# Mutating a nanobody against a Brachyspira thermonuclease family protein

The target is a thermonuclease family protein from Brachyspira, possibly just one domain of it. The nanobody sits on a mostly helical surface that mixes aromatic, aliphatic and acidic side chains.

Target sequence: MDGDTISYNNNLYRFIGIDAPELEQVYGKEARDYVSNLIKNSDKVSMLVSSYDIFDRILCHVLIDDVPLAYYMIEEKLAKETVLKYGDNGFSEIASNIVYLSKFQGRRKFTDPARYRRENR

Starting nanobody: DVQLVESGGGSVQAGGSLRLSCAASGKDVLIKYMGWFRQAPGKEREGVAAGFTLSNGRYYADSVKGRFTVSLDNAENTVYLQMNSLKPEDTALYYCAAGVRLSLRPLRQEYYDYWGQGTQVTVSS

Predicted structure:
Amino acid sequence: MDGDTISYNNNLYRFIGIDAPELEQVYGKEARDYVSNLIKNSDKVSMLVSSYDIFDRILCHVLIDDVPLAYYMIEEKLAKETVLKYGDNGFSEIASNIVYLSKFQGRRKFTDPARYRRENR
Amino acid sequence: DVQLVESGGGSVQAGGSLRLSCAASGKDVLIKYMGWFRQAPGKEREGVAAGFTLSNGRYYADSVKGRFTVSLDNAENTVYLQMNSLKPEDTALYYCAAGVRLSLRPLRQEYYDYWGQGTQVTVSS
Repeated sequence: MDGDTISYNNNLYRFIGIDAPELEQVYGKEARDYVSNLIKNSDKVSMLVSSYDIFDRILCHVLIDDVPLAYYMIEEKLAKETVLKYGDNGFSEIASNIVYLSKFQGRRKFTDPARYRRENR
Repeated sequence: DVQLVESGGGSVQAGGSLRLSCAASGKDVLIKYMGWFRQAPGKEREGVAAGFTLSNGRYYADSVKGRFTVSLDNAENTVYLQMNSLKPEDTALYYCAAGVRLSLRPLRQEYYDYWGQGTQVTVSS
């Protein structure tokens, strides 16, 4: 489990619209722990499921007390938005807000995870 | 620098209705929550209702669920509180508040950054 995935009931869930640092990357464990704390400290967690990826992960938005988890991750600068590259996954309002929040918050705390993966194989 | 102006308070008989409004002014701040709090004499200020500006999230104290409705007009930066089936227990000074941070507890006053001066609601028997 890292900052953009969780496992539950033998299923792996991938959060859409964002990309969190890898566990080995700077802030990787902080991003994971922040997600865990959001889930632990909420009254209600629900999911909006989009599809499956090629690794059989469930692509979803997680809602923390009716607020998308992605918004929290962007606000804390613990995830990069990926909407501009990969689209809205069927949730246009949430996707637009992810992009908007990303631009409003400025620079993230870590190297782009996709770039990190390419440079550190 | 956000300024909040409440209106719509007044006196009404039990069972009646009132609609409060609160307009936010000021620039360069993304408001994420607008909420209503109230304080009766001799009591602590309590959260009543709040709305999330970036989706349809709406939050209510148990004491007002089904009777009060919070709504937002994002184009006018205005929050409303429709108060139906009013009870004498609803008598209080009602404050509008705005928060610029995401919060797991949108009815907790410590998560709000800007406050109005309040508008009095009095419900007589």

Nothing here is measured in the lab: both the structures and the effect of each mutation are computed predictions.

At the start, the binder's CDR1 meets target Tyr100, Phe104 and Glu75. CDR2 covers target Val67, Tyr71, Asn97 and Leu101, while CDR3 runs from target Glu75 across Tyr72 to Leu38 and Asn41. Each variant puts one mutation into the current lead, meaning the best binder design so far, and is compared with it.

## Leu102 to Thr

Relative to the starting design, Leu102 to Thr in CDR3 is likely very detrimental to binding. The leucine rests against target Tyr71, Tyr72 and Glu75, with a backbone hydrogen bond to Glu75. With threonine, the binder cannot be placed reliably. A shorter, more polar side chain probably covers the two rings poorly.

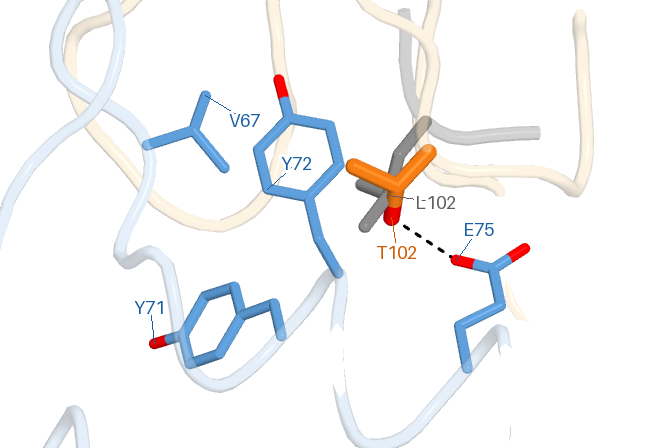
Leu102 to Thr, with the old side chain in gray, the new one in orange, and target Val67, Tyr71, Tyr72 and Glu75 in blue. Throughout, dashed lines are the polar contacts of just the one model drawn; a bond that most other predictions lack is treated as absent in the text.

## Phe52 to Val

With Phe52 to Val in CDR2, the binder is predicted to hold the target about as firmly. Phenylalanine touches target Val67 and Tyr71, whereas valine reaches only Val67. Elsewhere, binder Leu54 gains a backbone hydrogen bond to target Tyr71, while hydrogen bonds to target Asp65 and Tyr72 disappear. The changes may cancel, and the lead stays.

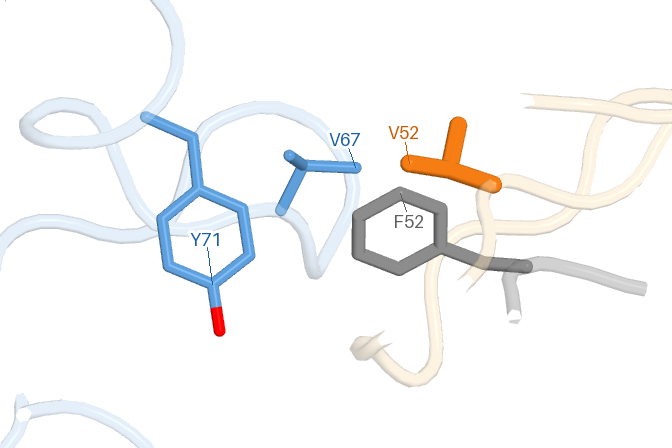
Phe52 to Val beside target Val67 and Tyr71.

## Leu102 to Arg

Leu102 to Arg greatly weakens predicted binding, leaving no dependable model of the complex. Target Glu75 might look like a partner for arginine, but the leucine also lies against target Tyr71 and Tyr72, where a long, charged side chain may be hard to bury.

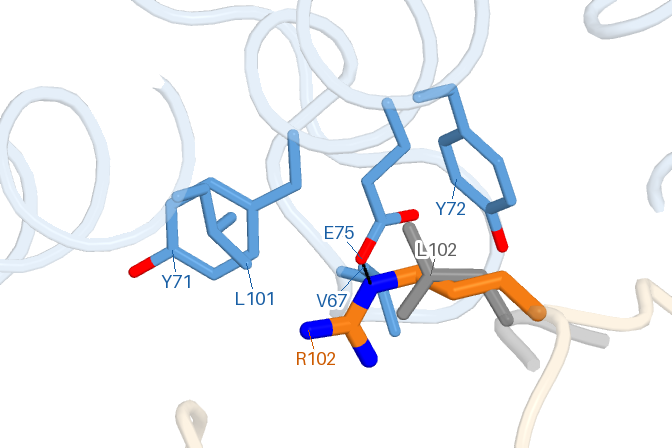
Leu102 to Arg among target Val67, Tyr71, Tyr72, Glu75 and Leu101.

## Tyr59 to Trp

Modelled with the target, the Tyr59 to Trp variant seems no different as a binder. This CDR2 residue trades a hydrogen bond to the target Asp65 backbone for contact with target Val67. Binder Ser55 gains a hydrogen bond, but binder Arg105 loses its salt bridge to Asp65. The exchange looks even and is not kept.

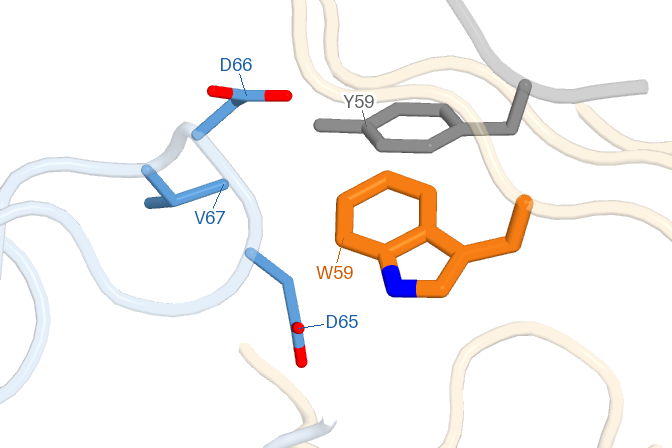
Tyr59 to Trp near target Asp65, Asp66 and Val67.

## Phe52 to Pro

Phe52 to Pro is likely neutral for binding, so the lead is unchanged. Like valine, proline keeps contact with target Val67 and gives up target Tyr71, which suggests that the aromatic ring is dispensable.

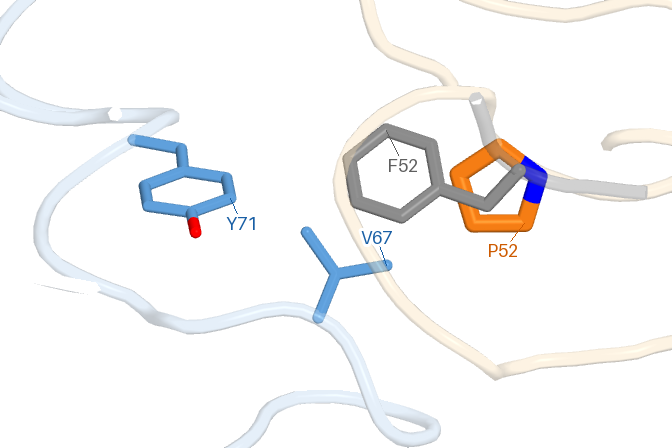
Phe52 to Pro beside target Val67 and Tyr71.

## Lys32 to Leu

With Lys32 to Leu in CDR1, the binder is expected to hold the target less firmly. Lysine lies against target Glu75 and forms a salt bridge with it. Leucine has no charge to offer, which may be why the binder's placement becomes uncertain.

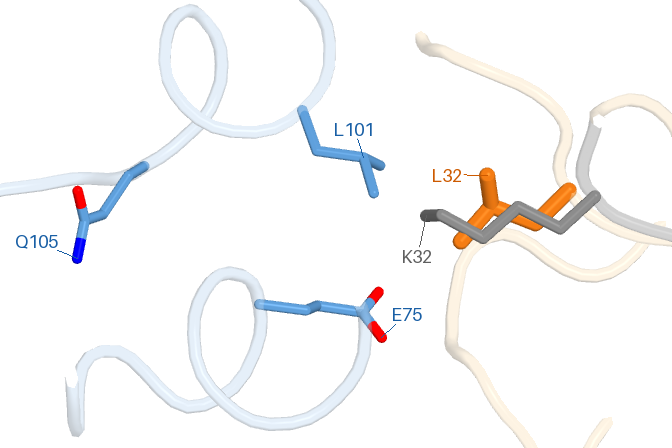
Lys32 to Leu with target Glu75, Leu101 and Gln105.

## Leu104 to Phe

Leu104 to Phe in CDR3 weakens predicted binding. Leucine fits against target Leu38, Asn41 and Tyr72, while the variant has no trustworthy bound arrangement. Both side chains are hydrophobic, so size or shape is the likelier problem.

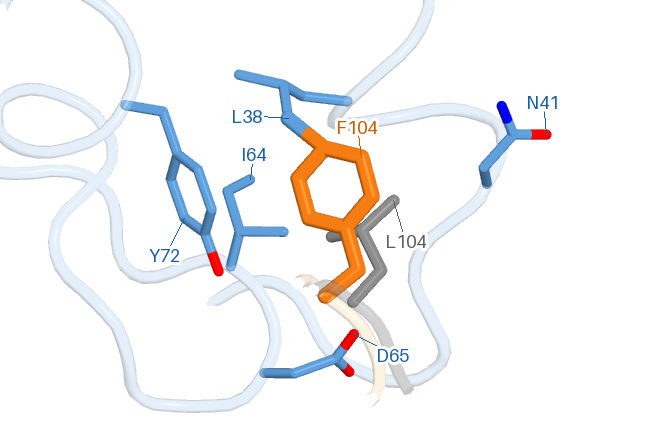
Leu104 to Phe among target Leu38, Asn41, Ile64, Asp65 and Tyr72.

## Ser103 to Thr

In the modelled complex, the Ser103 to Thr variant appears to be a stronger binder, and it becomes the current lead. Either residue at this CDR3 position makes a backbone hydrogen bond to target Tyr72. Binder Lys32 loses its packing against target Glu75 but keeps the salt bridge. The contacts do not explain the gain, though threonine's branching may steady the loop.

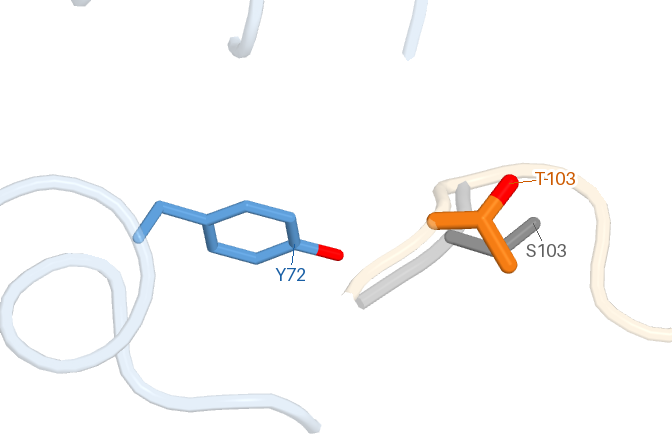
Ser103 to Thr next to target Tyr72.

## Leu104 to Arg

Against the new lead, Leu104 to Arg is likely very harmful to binding. Leucine here touches target Leu38 and Asn41, and with arginine no convincing complex emerges. This partly hydrophobic spot probably suits neither the length nor the charge.

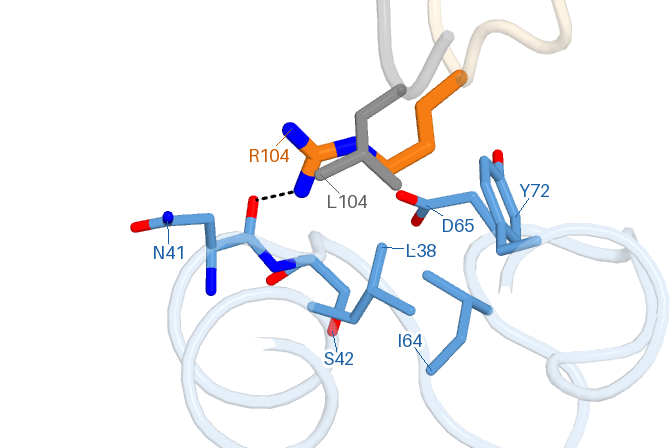
Leu104 to Arg among target Leu38, Asn41, Ile64, Asp65 and Tyr72.

## Leu102 to Asn

With Leu102 to Asn, the binder is predicted to hold the target far less firmly, and its position is unresolved. Asparagine is close to leucine in size, so the result suggests that target Tyr71 and Tyr72 need a nonpolar partner.

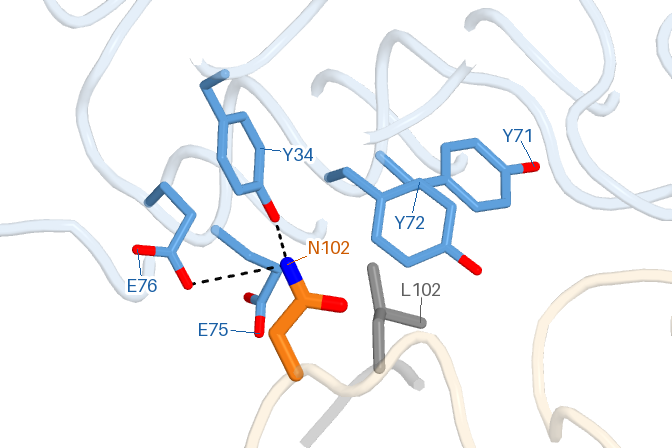
Leu102 to Asn with target Tyr34, Tyr71, Tyr72, Glu75 and Glu76.

## Leu54 to Asn

Leu54 to Asn in CDR2 sharply weakens computed binding. Leucine nestles among target Tyr71, Asn97 and Leu101, with a backbone hydrogen bond to Asn97. The variant cannot be placed with confidence. Asparagine could in principle keep a backbone bond, so lost hydrophobic packing is the likelier cause.

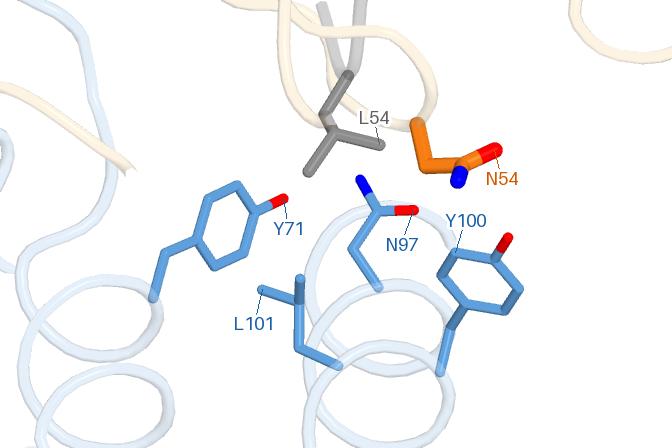
Leu54 to Asn among target Tyr71, Asn97, Tyr100 and Leu101.

## Thr103 to Ile

As modelled, the Thr103 to Ile variant seems a weaker binder. The backbone hydrogen bond to target Tyr72 survives and binder Lys32 regains packing against target Glu75, but binder Leu54 loses contact with target Tyr71. Isoleucine is branched like threonine, so branching alone is not enough. Small size or the hydroxyl may matter too.

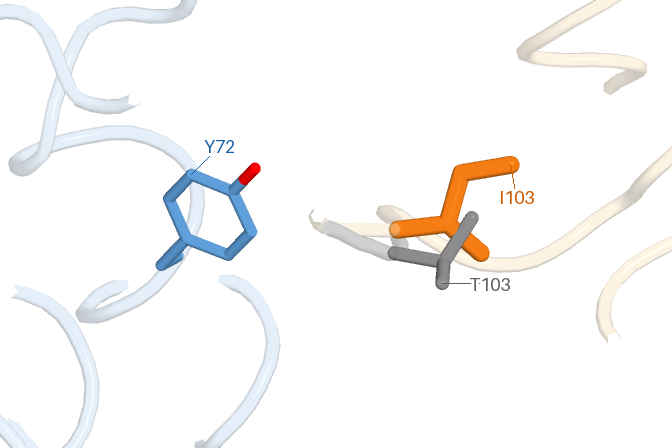
Thr103 to Ile next to target Tyr72.

## Lys32 to Ala

Lys32 to Ala is likely highly detrimental to binding. It removes the salt bridge to target Glu75 and leaves no reliable bound structure. Both uncharged replacements do worse than lysine, which points to the charge pair.

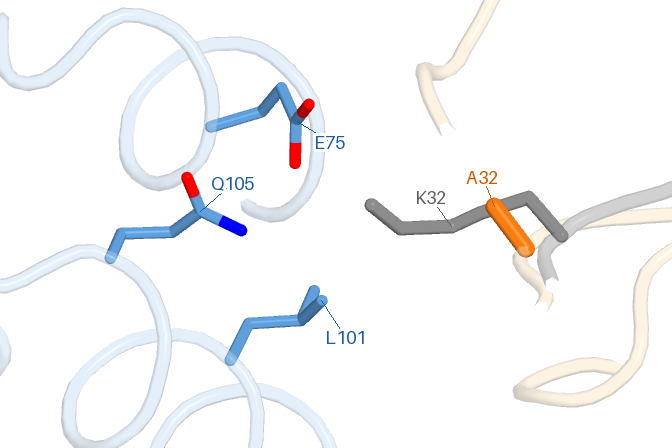
Lys32 to Ala with target Glu75, Leu101 and Gln105.

## Gly99 to Ala

With Gly99 to Ala in CDR3, the binder is expected to hold the target more firmly, and the mutation joins Thr103 in the current lead. Neither residue makes lasting contact with the target, although binder Lys32 now reaches target Leu101. The effect is presumably indirect, perhaps because alanine restricts the loop's backbone.

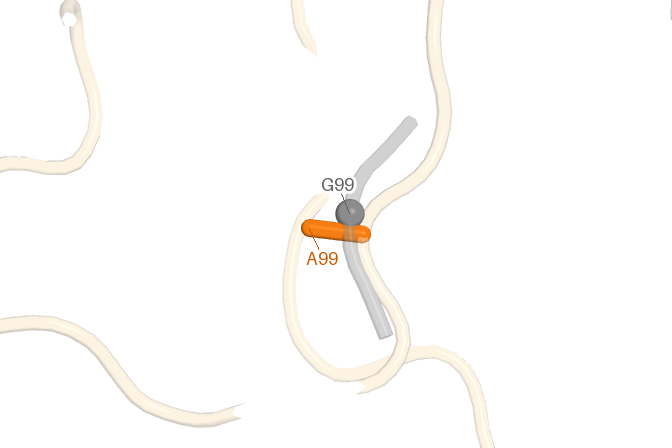
Gly99 to Ala, with no target residue close enough to show.

## Leu104 to Phe, with Ala99 and Thr103

In this lead, Leu104 to Phe greatly weakens predicted binding. The leucine's only steady partner is now target Asn41, yet phenylalanine again leaves the complex ill-defined. Having few contacts apparently does not mean there is room for a ring.

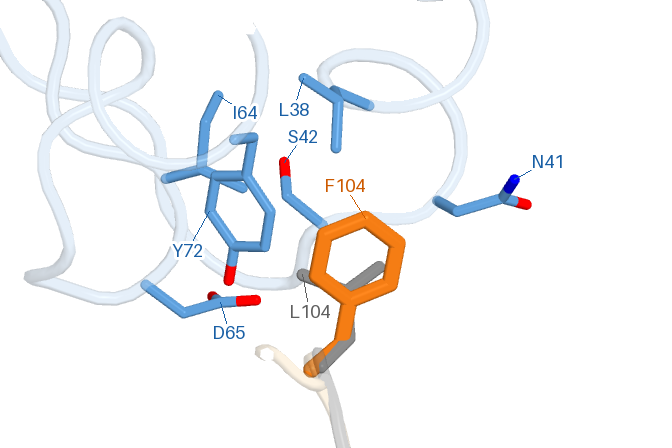
Leu104 to Phe among target Leu38, Asn41, Ser42, Ile64, Asp65 and Tyr72.

## Phe52 to Ala

Modelled with the target, the Phe52 to Ala variant looks like a stronger binder and becomes the current lead. Alanine only grazes target Val67 and loses target Tyr71, but the binder shifts. Its Leu54 gains a backbone hydrogen bond to Tyr71, and its Ser55 and Tyr59 bond to the backbones of target Asp66 and Asp65, respectively. Since valine and proline are neutral in an earlier lead, the benefit may require a very small side chain, the CDR3 mutations, or both.

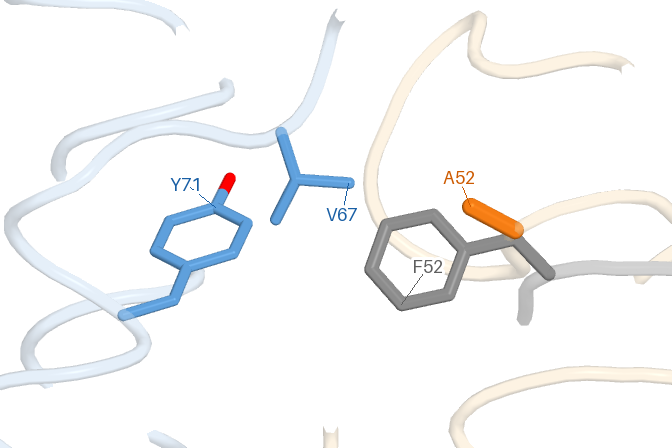
Phe52 to Ala beside target Val67 and Tyr71.

## Asn56 to Gly

Asn56 to Gly in CDR2 is likely neutral for binding and is not carried forward. Both residues merely brush target Asp66, so the side chain probably contributes little.

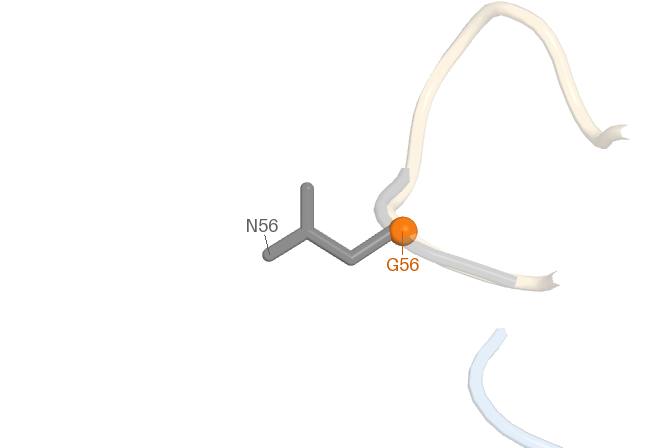
Asn56 to Gly, with no target residue near enough to be drawn.

## Tyr33 to Arg

With Tyr33 to Arg in CDR1, the binder is predicted to hold the target much less firmly. Tyrosine lightly touches target Val67 and Tyr72, and arginine only skims Tyr72. That small change does not explain so large a loss. The ring may support the neighboring loops, or a charge may be unwelcome here.

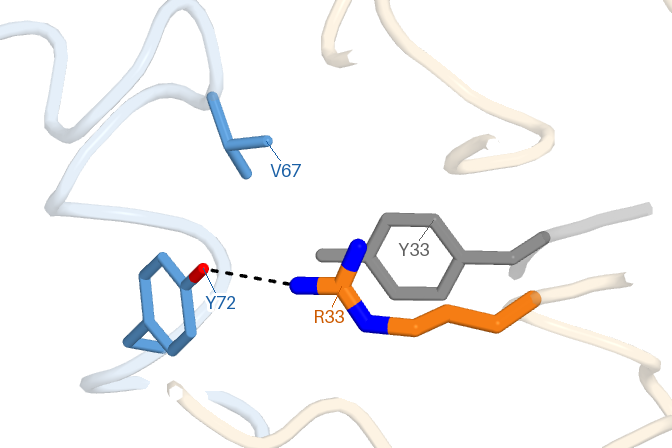
Tyr33 to Arg near target Val67 and Tyr72.

## The resulting design and what the target wants

The best design combines Phe52 to Ala, Gly99 to Ala and Ser103 to Thr. It is predicted to bind far better than the starting nanobody, with a confidently modelled interface.

Final nanobody: DVQLVESGGGSVQAGGSLRLSCAASGKDVLIKYMGWFRQAPGKEREGVAAGATLSNGRYYADSVKGRFTVSLDNAENTVYLQMNSLKPEDTALYYCAAAVRLTLRPLRQEYYDYWGQGTQVTVSS

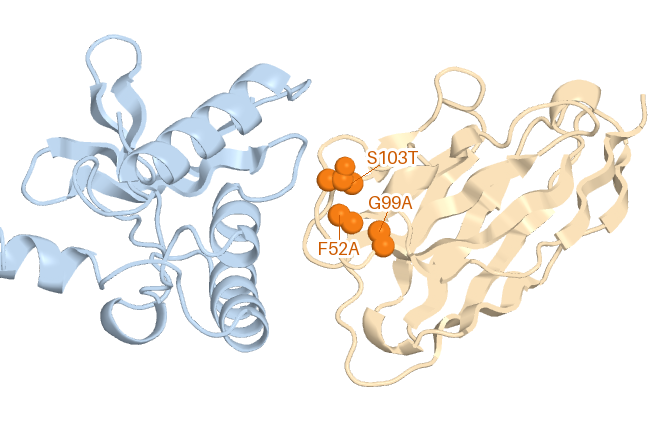
The whole complex, with the target in pale blue, the binder in pale orange and the mutated side chains as orange spheres.

The predictions favor an interface carried by leucines and a charge pair. Binder Leu102 covers target Tyr71 and Tyr72, binder Leu54 sits among target Tyr71, Asn97 and Leu101, and binder Leu104 meets target Leu38, Asn41 and Tyr72. Binder Lys32 supplies the positive charge for target Glu75. Binder Leu30 and Arg105 also make contacts, but no variant tests them.

The predicted gains come from small residues near these anchors: alanine at binder positions 52 and 99, and threonine at 103. Positions 56 and 59 each tolerate the one replacement tried. In the binder, the predictions argue against polar or charged replacements for the three tested leucines, a ring at 104, an uncharged residue at 32, isoleucine at 103 and arginine in place of Tyr33.